# Varying a nanobody against a bacterial toxin

Our target was a bacterial toxin, with this sequence: MEFEFDDAKSAANKIKHGISFDEAQAIWEDSAYLEIPAKTIDEPRNMIIGLIGNKHWSAVITYRDDRIRLISVRRSRIEEIELYESI

The binder was a nanobody, and it started out like this: QWQLVESGGGLVQAGGSLRLSCTASGFSISKYIMGWYRQTAGNEREWVALIFPVGIAMYADSVKGRFTISRDNAKNTVYLQMNSLKPEDTAVYYCTAATRFSMRPGGKGYWGQGTPVTVSS

The two are predicted to dock like this:
């Protein structure tokens, strides 16, 4: 699994949300992560909801061939946690 | 073999309503996230609505408040009630069945053949 991202956006995400895009890659280690569609702007986007430790994180991504581009990451909202837990 | 068959599309005037149906054969929908996507000429398929096995639904912002997705596991069927239709809702509507990992673009979800919807002004 290959990841890519803008380094400046990753640093800004760490300041704003407490997680860098390097750290956020741990979401994909959750064997029960949930992938759902997100808003499509210029290209299709998905949201990944998963655990790092006991905390739920939501990552907005797009696919570039087989690479995963991280766009933003934050703590999951209550409704996102409900979706994650429902299956 | 697994099959999804959409029905209920057609021509309708703006402000009107249609109810789309999608019936699965070869598998039970009870464990799947079911959904509707739509596609206009020259564009990629766009997400419209999803419904989880427990009945929780999600909607694209463009259809929220106008469209309702529902599932009837006993009939192995998912529905899309489309109210207050607009010309921009004109598209081919596709039903899909997905697991928690199959929502990625180009993913392995199962797809129907599509049912065309035309909304005239």
């Amino acid at each position: 699994m290959e990841f890519e991202f803008d380094d400046a956006k990753s640093a800004a995400n760490k300041i704003k949300h407490g997680i860098s895009f390097d750290e956020a890659q741990a979401i994909w280690e959750d064997s029960a992560y949930l992938e759902i569609p997100a808003k499509t702007i210029d290209e299709p986007r998905n949201m990944i909801i998963g655990l790092i430790g006991n905390k739920h994180w939501s990552a907005v991504i797009t696919y570039r061939d087989d690479r995963i581009r991280l766009i933003s990451v934050r703590r999951s909202r209550i409704e996102e946690i409900e979706l994650y837990e429902s299956i | 073999q697994w099959q999804l068959v959409e029905s209920g599309g057609g021509l309708v005037q703006a402000g009107g309503s249609l109810r789309l149906s999608c019936t699965a054969s070869g598998f039970s929908i009870s464990k799947y996230i079911m959904g509707w996507y739509r596609q206009t000429a020259g564009n990629e398929r766009e997400w419209v609505a999803l419904i989880f096995p427990v009945g929780i639904a999600m909607y694209a912002d463009s259809v929220k408040g106008r469209f309702t997705i529902s599932r009837d596991n006993a009939k192995n069927t998912v529905y899309l009630q489309m109210n207050s239709l607009k010309p921009e809702d004109t598209a081919v509507y596709y039903c899909t069945a997905a697991t928690r990992f199959s929502m990625r673009p180009g993913g392995k979800g199962y797809w129907g053949q599509g049912t065309p919807v035309t909304v005239s002004s």

Residues are numbered sequentially along each chain, without an antibody numbering scheme. Every structure and every effect on binding described here was predicted by computation, not measured.

Let's get our bearings. On the toxin, the site combined a loop and strand running from S31 to A38, a helical stretch from E79 to S86 followed by I87, and nearby strand residues including Y63. The nanobody faced it with its three binding loops, CDR1 to CDR3, and framework residue W47. Each trial made one or two replacements in the parent, meaning the best design up to that point.

## Trial 1: P53L and M103D

We begin with binder P53 in CDR2, which rested against target I87, and binder M103 in CDR3, which lay against target E35 and P37. With leucine and aspartate in their places, predicted affinity decreased sharply, and no reliable pose emerged. Aspartate may have been repelled by target E35, or losing proline may have loosened CDR2; the trial couldn't separate these possibilities.

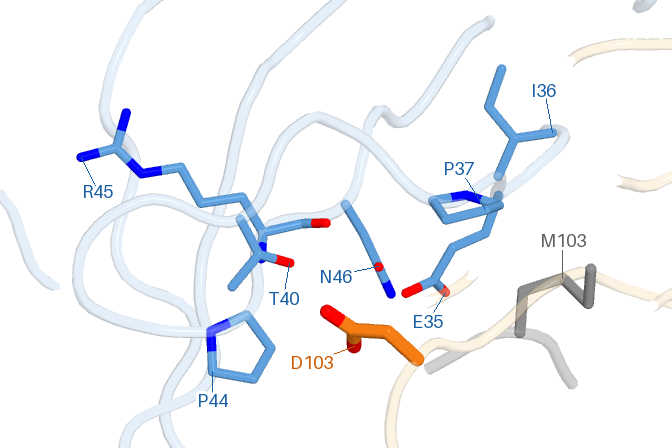
M103D is laid onto the parent's pose near target E35, I36 and P37, with the old side chain gray, the new one orange and target residues blue. These views use one predicted model apiece and draw its polar contacts as dashes; the discussion ignores those that don't recur across predictions.

## Trial 2: I56L

Binder I56, in CDR2, touched L83 on the target helix. Leucine has the same atoms, branched differently. Predicted affinity decreased, and the binder could not be placed with confidence. Since both residues are hydrophobic, the difference probably lay in shape.

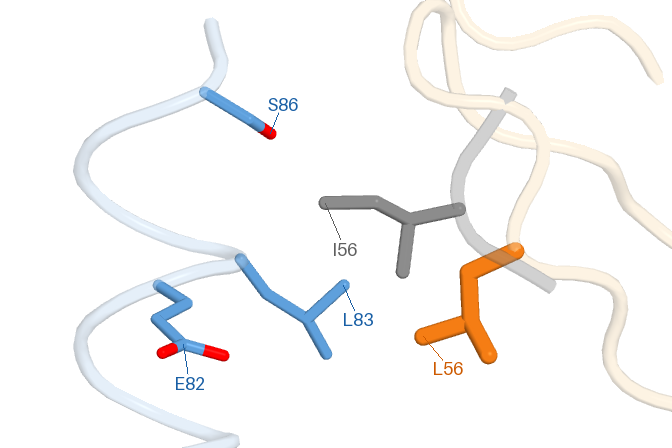
I56L is shown beside target E82, L83 and S86.

## Trial 3: F52R and M58W

Both replacements fell in CDR2, where F52 sat among target L34, L83 and I87, and M58 met target I36. The result was a large decrease in predicted affinity, with no dependable pose to inspect. Burying arginine's charge among hydrocarbon side chains would likely be costly, although the bulky tryptophan could also have interfered.

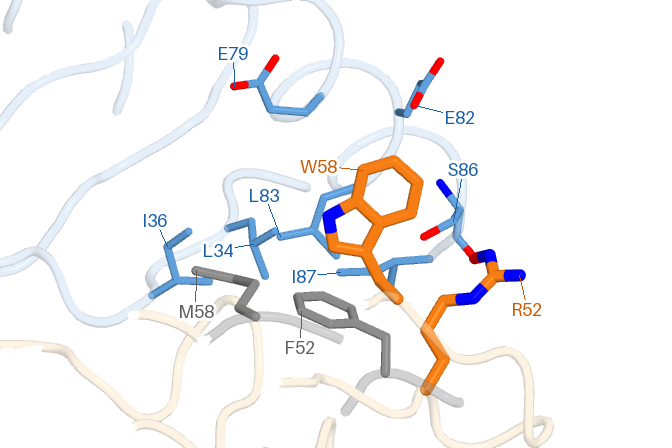
F52R and M58W appear with target residues including L34, I36, L83 and I87.

## Trial 4: L50A and R104N

Here two binder side chains were shortened: L50 in CDR2, which contacted target P37, and R104 in CDR3, which leaned on target Y63. Predicted affinity decreased steeply, and the arrangement of the complex became uncertain. Alanine may have left a gap, asparagine may have fallen short of the toxin, or both.

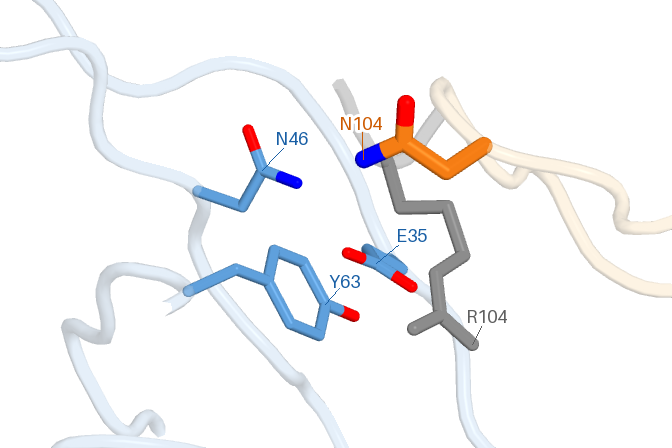
R104N is drawn with target E35, N46 and Y63.

## Trial 5: F52I

Now take binder F52 alone, the ring that touched target L34, L83 and I87, and give it a smaller, branched hydrophobic side chain. This brought a large decrease in predicted affinity. There was no trustworthy pose, but the result suggested that hydrophobicity was not enough: the ring's breadth or flatness probably mattered too.

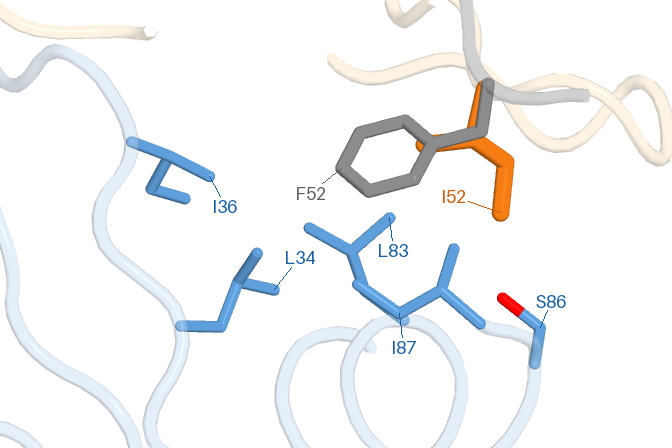
F52I is shown among target L34, I36, L83 and I87.

## Trial 6: M103F

In CDR3, the flexible methionine lying against target E35 and P37 became phenylalanine. Predicted affinity increased, and this variant became the parent.

Binder F103 itself packed against target E35, but notice what happened elsewhere. Binder R104 left target Y63 and formed hydrogen bonds to the backbone of target S31 and Y33, while binder I56 gained contact with target E82. The stiffer ring may have settled CDR3 in a better position, so part of the benefit could have been indirect.

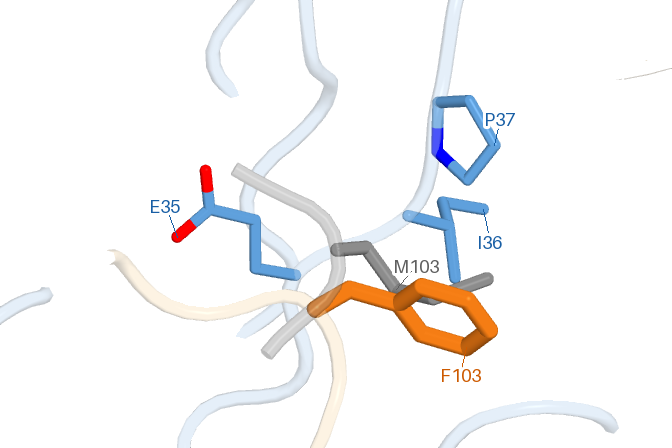
M103F appears alongside target E35, I36 and P37.

## Trial 7: I56K and F103D

Next came charges at two binder positions: I56, which touched target E82 and L83, and F103, which touched target E35. Predicted affinity decreased greatly, leaving no convincing pose. Lysine might in principle pair with target E82, but it would also bring charge close to hydrophobic L83. Aspartate at binder position 103 had now appeared in two poorly ranked variants, consistent with repulsion from target E35, though it was never tested alone.

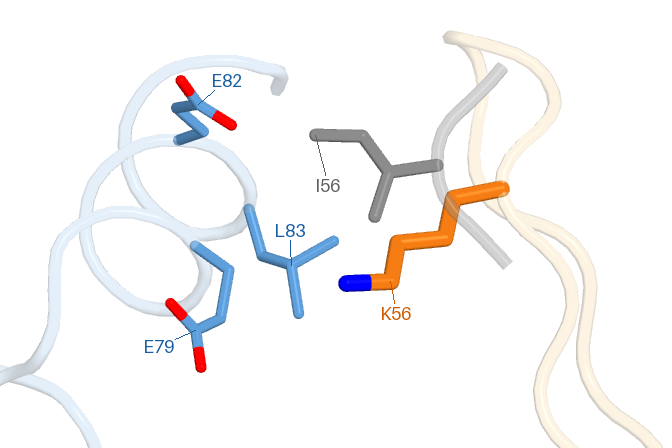
I56K is shown with target E79, E82 and L83.

## Trial 8: R104Y

In the parent, binder R104 lay against target Y33 and hydrogen-bonded to the backbone of target S31 and Y33. With tyrosine there, predicted affinity decreased. The new ring rested on target Y63, the backbone bonds disappeared, and binder I56 lost touch with target E82. Aromatic packing apparently made up only part of what arginine had supplied.

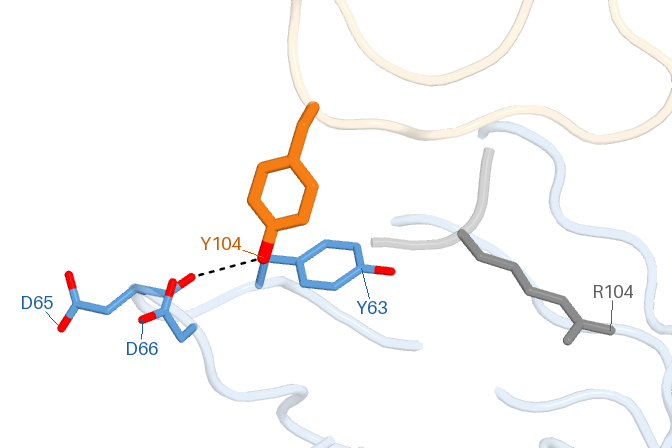
R104Y is shown near target Y63, D65 and D66, with the parent laid onto the new pose.

## Trial 9: R104M

What about methionine in place of that same arginine, the one reaching target S31 and Y33? It is also long and flexible, but uncharged. The decrease in predicted affinity was large. Methionine only grazed target Y33, E35 and Y63; meanwhile, binder F52 lost target I87 and binder I56 lost target E82. Length seemed to be of little use without arginine's hydrogen-bond donors.

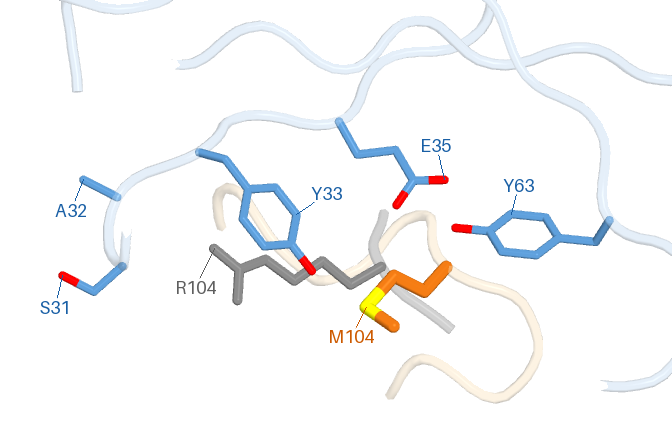
R104M appears with target S31, Y33, E35 and Y63.

## Trial 10: M58L

Back in CDR2, M58, which contacted target I36, was replaced by leucine. Predicted affinity increased, so L58 joined F103 in the parent. Leucine touched the same target residue, and the contacts alone didn't explain the gain. Perhaps a less flexible side chain gave up less freedom on settling against the toxin.

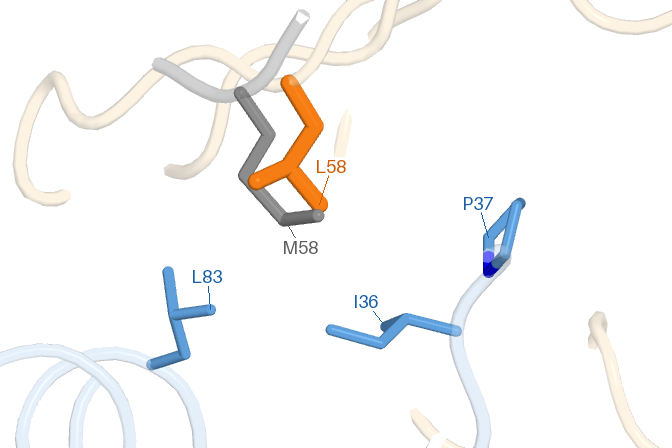
M58L is drawn beside target I36, P37 and L83.

## Trial 11: R104L

Binder R104 still held the backbone of target S31 and Y33 when it was exchanged for leucine. Predicted affinity decreased sharply. Leucine lay against target E35 and Y63 instead. Binder R100 gained packing with target L34 and a backbone-to-backbone hydrogen bond with target E35, and binder F101 met target Y33. Those additions apparently couldn't make up for the bonds that arginine had formed.

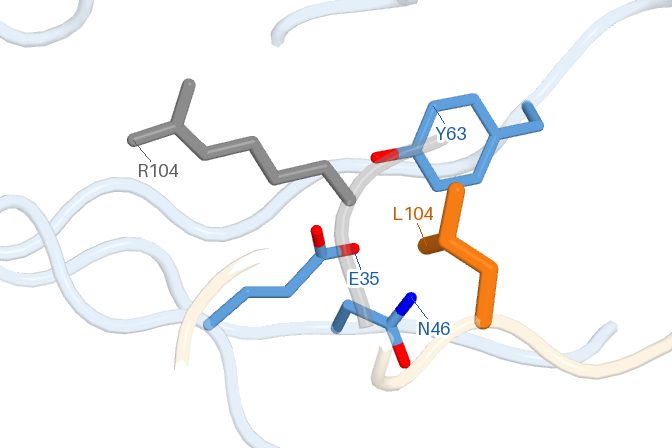
R104L is shown near target E35, N46 and Y63, with the parent superimposed on the new pose.

## Trial 12: K31A and F52L

Binder K31, in CDR1, only brushed target I87, whereas binder F52 now nestled against target L34, I36 and L83. Changing them to alanine and leucine greatly decreased predicted affinity, and no pose could be trusted. Given trial 5, loss of the ring was the likelier cause, but K31A was not tested separately.

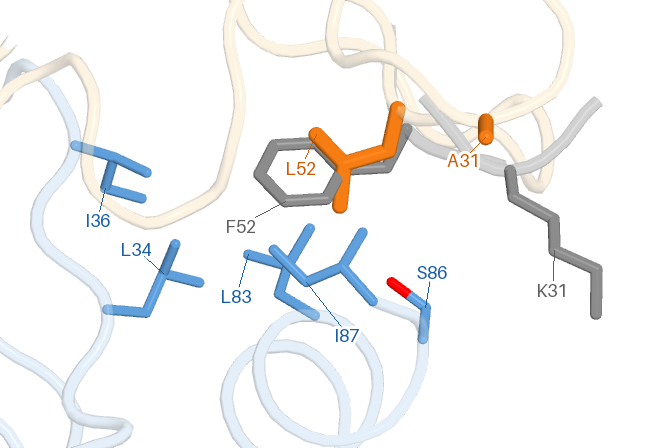
F52L and K31A appear with target L34, I36, L83 and I87.

## Trial 13: F52D

This time the binder ring against target L34, I36 and L83 gave way to a small, negatively charged aspartate. Predicted affinity decreased steeply.

Aspartate kept contact with target L83 and hydrogen-bonded to target S86, while the surrounding interface shifted. Binder L50 moved from target P37 to I36, and framework residues Y37 and E46 met target P37 and K39, respectively. Binder V54 lost target S86, and binder L58 lost target I36. A polar contact was probably poor compensation for uncovering the hydrophobic patch.

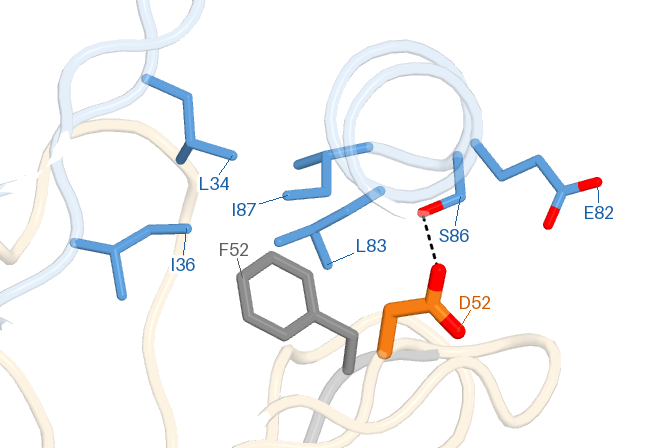
F52D is shown among target L34, I36, L83 and S86.

## Trial 14: F101N and G109I

These replacements were both in CDR3, where F101 just skimmed target S31 and G109 had no lasting contact with the toxin. Together they increased predicted affinity, and both were carried forward. Neither new residue touched the target consistently, so the contacts offered no explanation. An effect on loop shape or stiffness was plausible, but we can't assign it to either replacement.

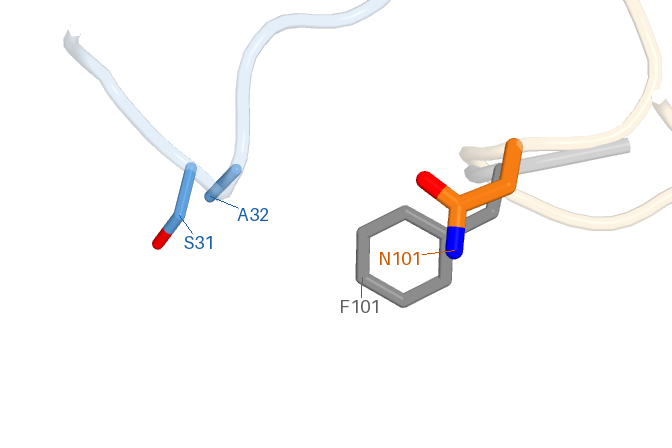
F101N is drawn near target S31 and A32.

## Trial 15: R100L

Binder R100, in CDR3, hydrogen-bonded to the backbone of target A32, Y84 and I87, and also packed against A32 and I87. Substituting leucine produced a large decrease in predicted affinity. Leucine touched target L34 and I87, but its side chain cannot donate hydrogen bonds. Arginine had probably fastened the binder to the target's loop and helix end at once.

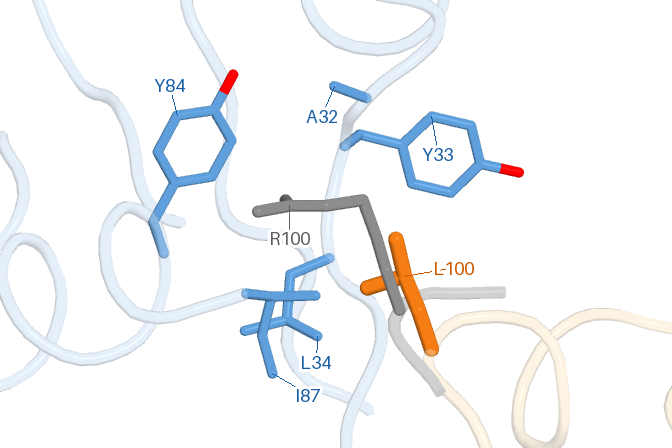
R100L appears with target A32, L34, Y84 and I87.

## Trial 16: K31F and R100V

Here binder K31, at the fringe of target I87, became phenylalanine, while binder R100, bonded to target A32, Y84 and I87, became valine. Predicted affinity decreased by a wide margin.

Valine touched target L34 and I87, and the phenylalanine found no steady partner. Binder I33 and P53 both lost target I87, although binder D61 gained a salt bridge to target K39. As in trial 15, the missing arginine was the likely problem, though K31F may have contributed.

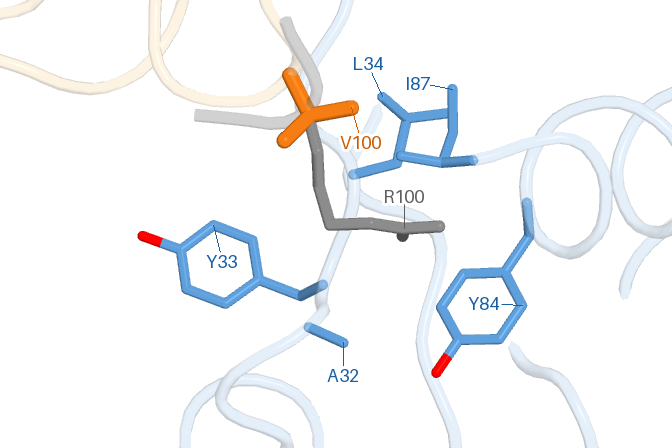
R100V is shown with target A32, L34, Y84 and I87.

## Trial 17: V54I

Binder V54, in CDR2, rested on target S86, and isoleucine lengthened it by one carbon. Predicted affinity was essentially unchanged, so the parent stayed. Isoleucine reached target E82 as well as S86. This polar part of the helix seemed to have room for extra hydrocarbon without rewarding it.

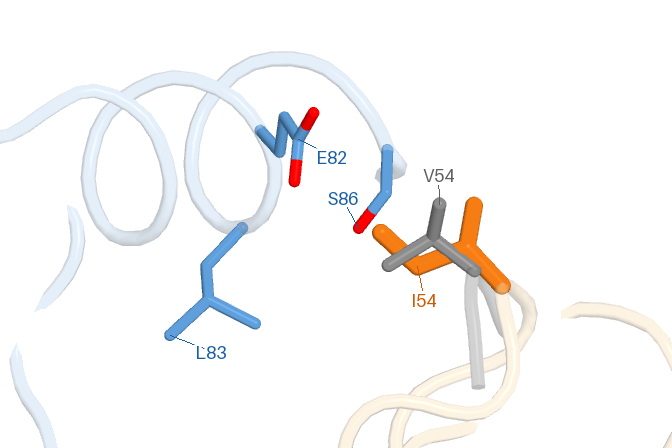
V54I is drawn beside target E82, L83 and S86.

## Trial 18: N101D

Binder N101 had no persistent target contact, and aspartate gave it a negative charge with much the same shape. Predicted affinity held about level, and the parent kept its asparagine. Aspartate likewise made no steady contact, though binder D61 came against target K39. Position 101 was probably too far from the toxin for this charge to matter much.

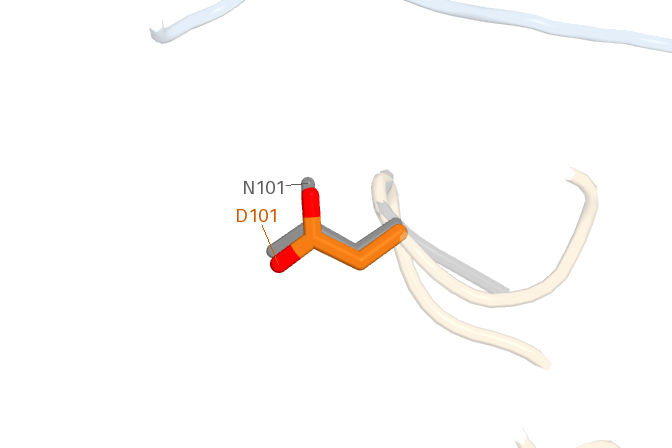
N101D is shown with no target residue close enough to be drawn.

## M58L, F101N, M103F and G109I together

The best design overall was the one from trial 14: QWQLVESGGGLVQAGGSLRLSCTASGFSISKYIMGWYRQTAGNEREWVALIFPVGIALYADSVKGRFTISRDNAKNTVYLQMNSLKPEDTAVYYCTAATRNSFRPGGKIYWGQGTPVTVSS

Its four replacements greatly increased predicted affinity over the start, and its interface was modelled with confidence. In that model, binder F52 touched target L34, I36, L83 and I87, binder F103 lay along target E35, I36 and P37, and binder P105 met target Y63. The earlier contact between binder L58 and target I36 was not evident.

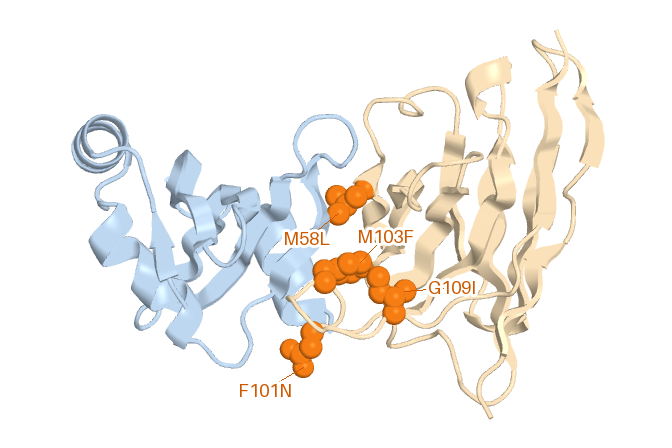
The whole final complex is shown with the target pale blue, the binder pale orange and the side chains that differ from the start as orange spheres.

So what did this toxin want from a binder? The predictions favored phenylalanine at binder position 52, spanning the hydrophobic patch between the target's strand and helix, and another at 103, along the strand. They also favored arginine at binder positions 100 and 104, where long side chains could donate hydrogen bonds to the target backbone.

Around that core, the preferred binder had isoleucine over leucine at 56 and leucine over methionine at 58, with N101 and I109 favored as a pair. Its W47 and L50 covered target P37, and its I33 and P53 covered target I87, though none of these four was varied alone. It tolerated isoleucine at 54 and aspartate at 101.

The predictions argued against smaller or charged side chains at binder position 52, and against trading either arginine for a hydrophobic residue, even when new contacts appeared. Lysine at 56 and aspartate at 103 also looked best avoided, though that evidence came only from paired replacements.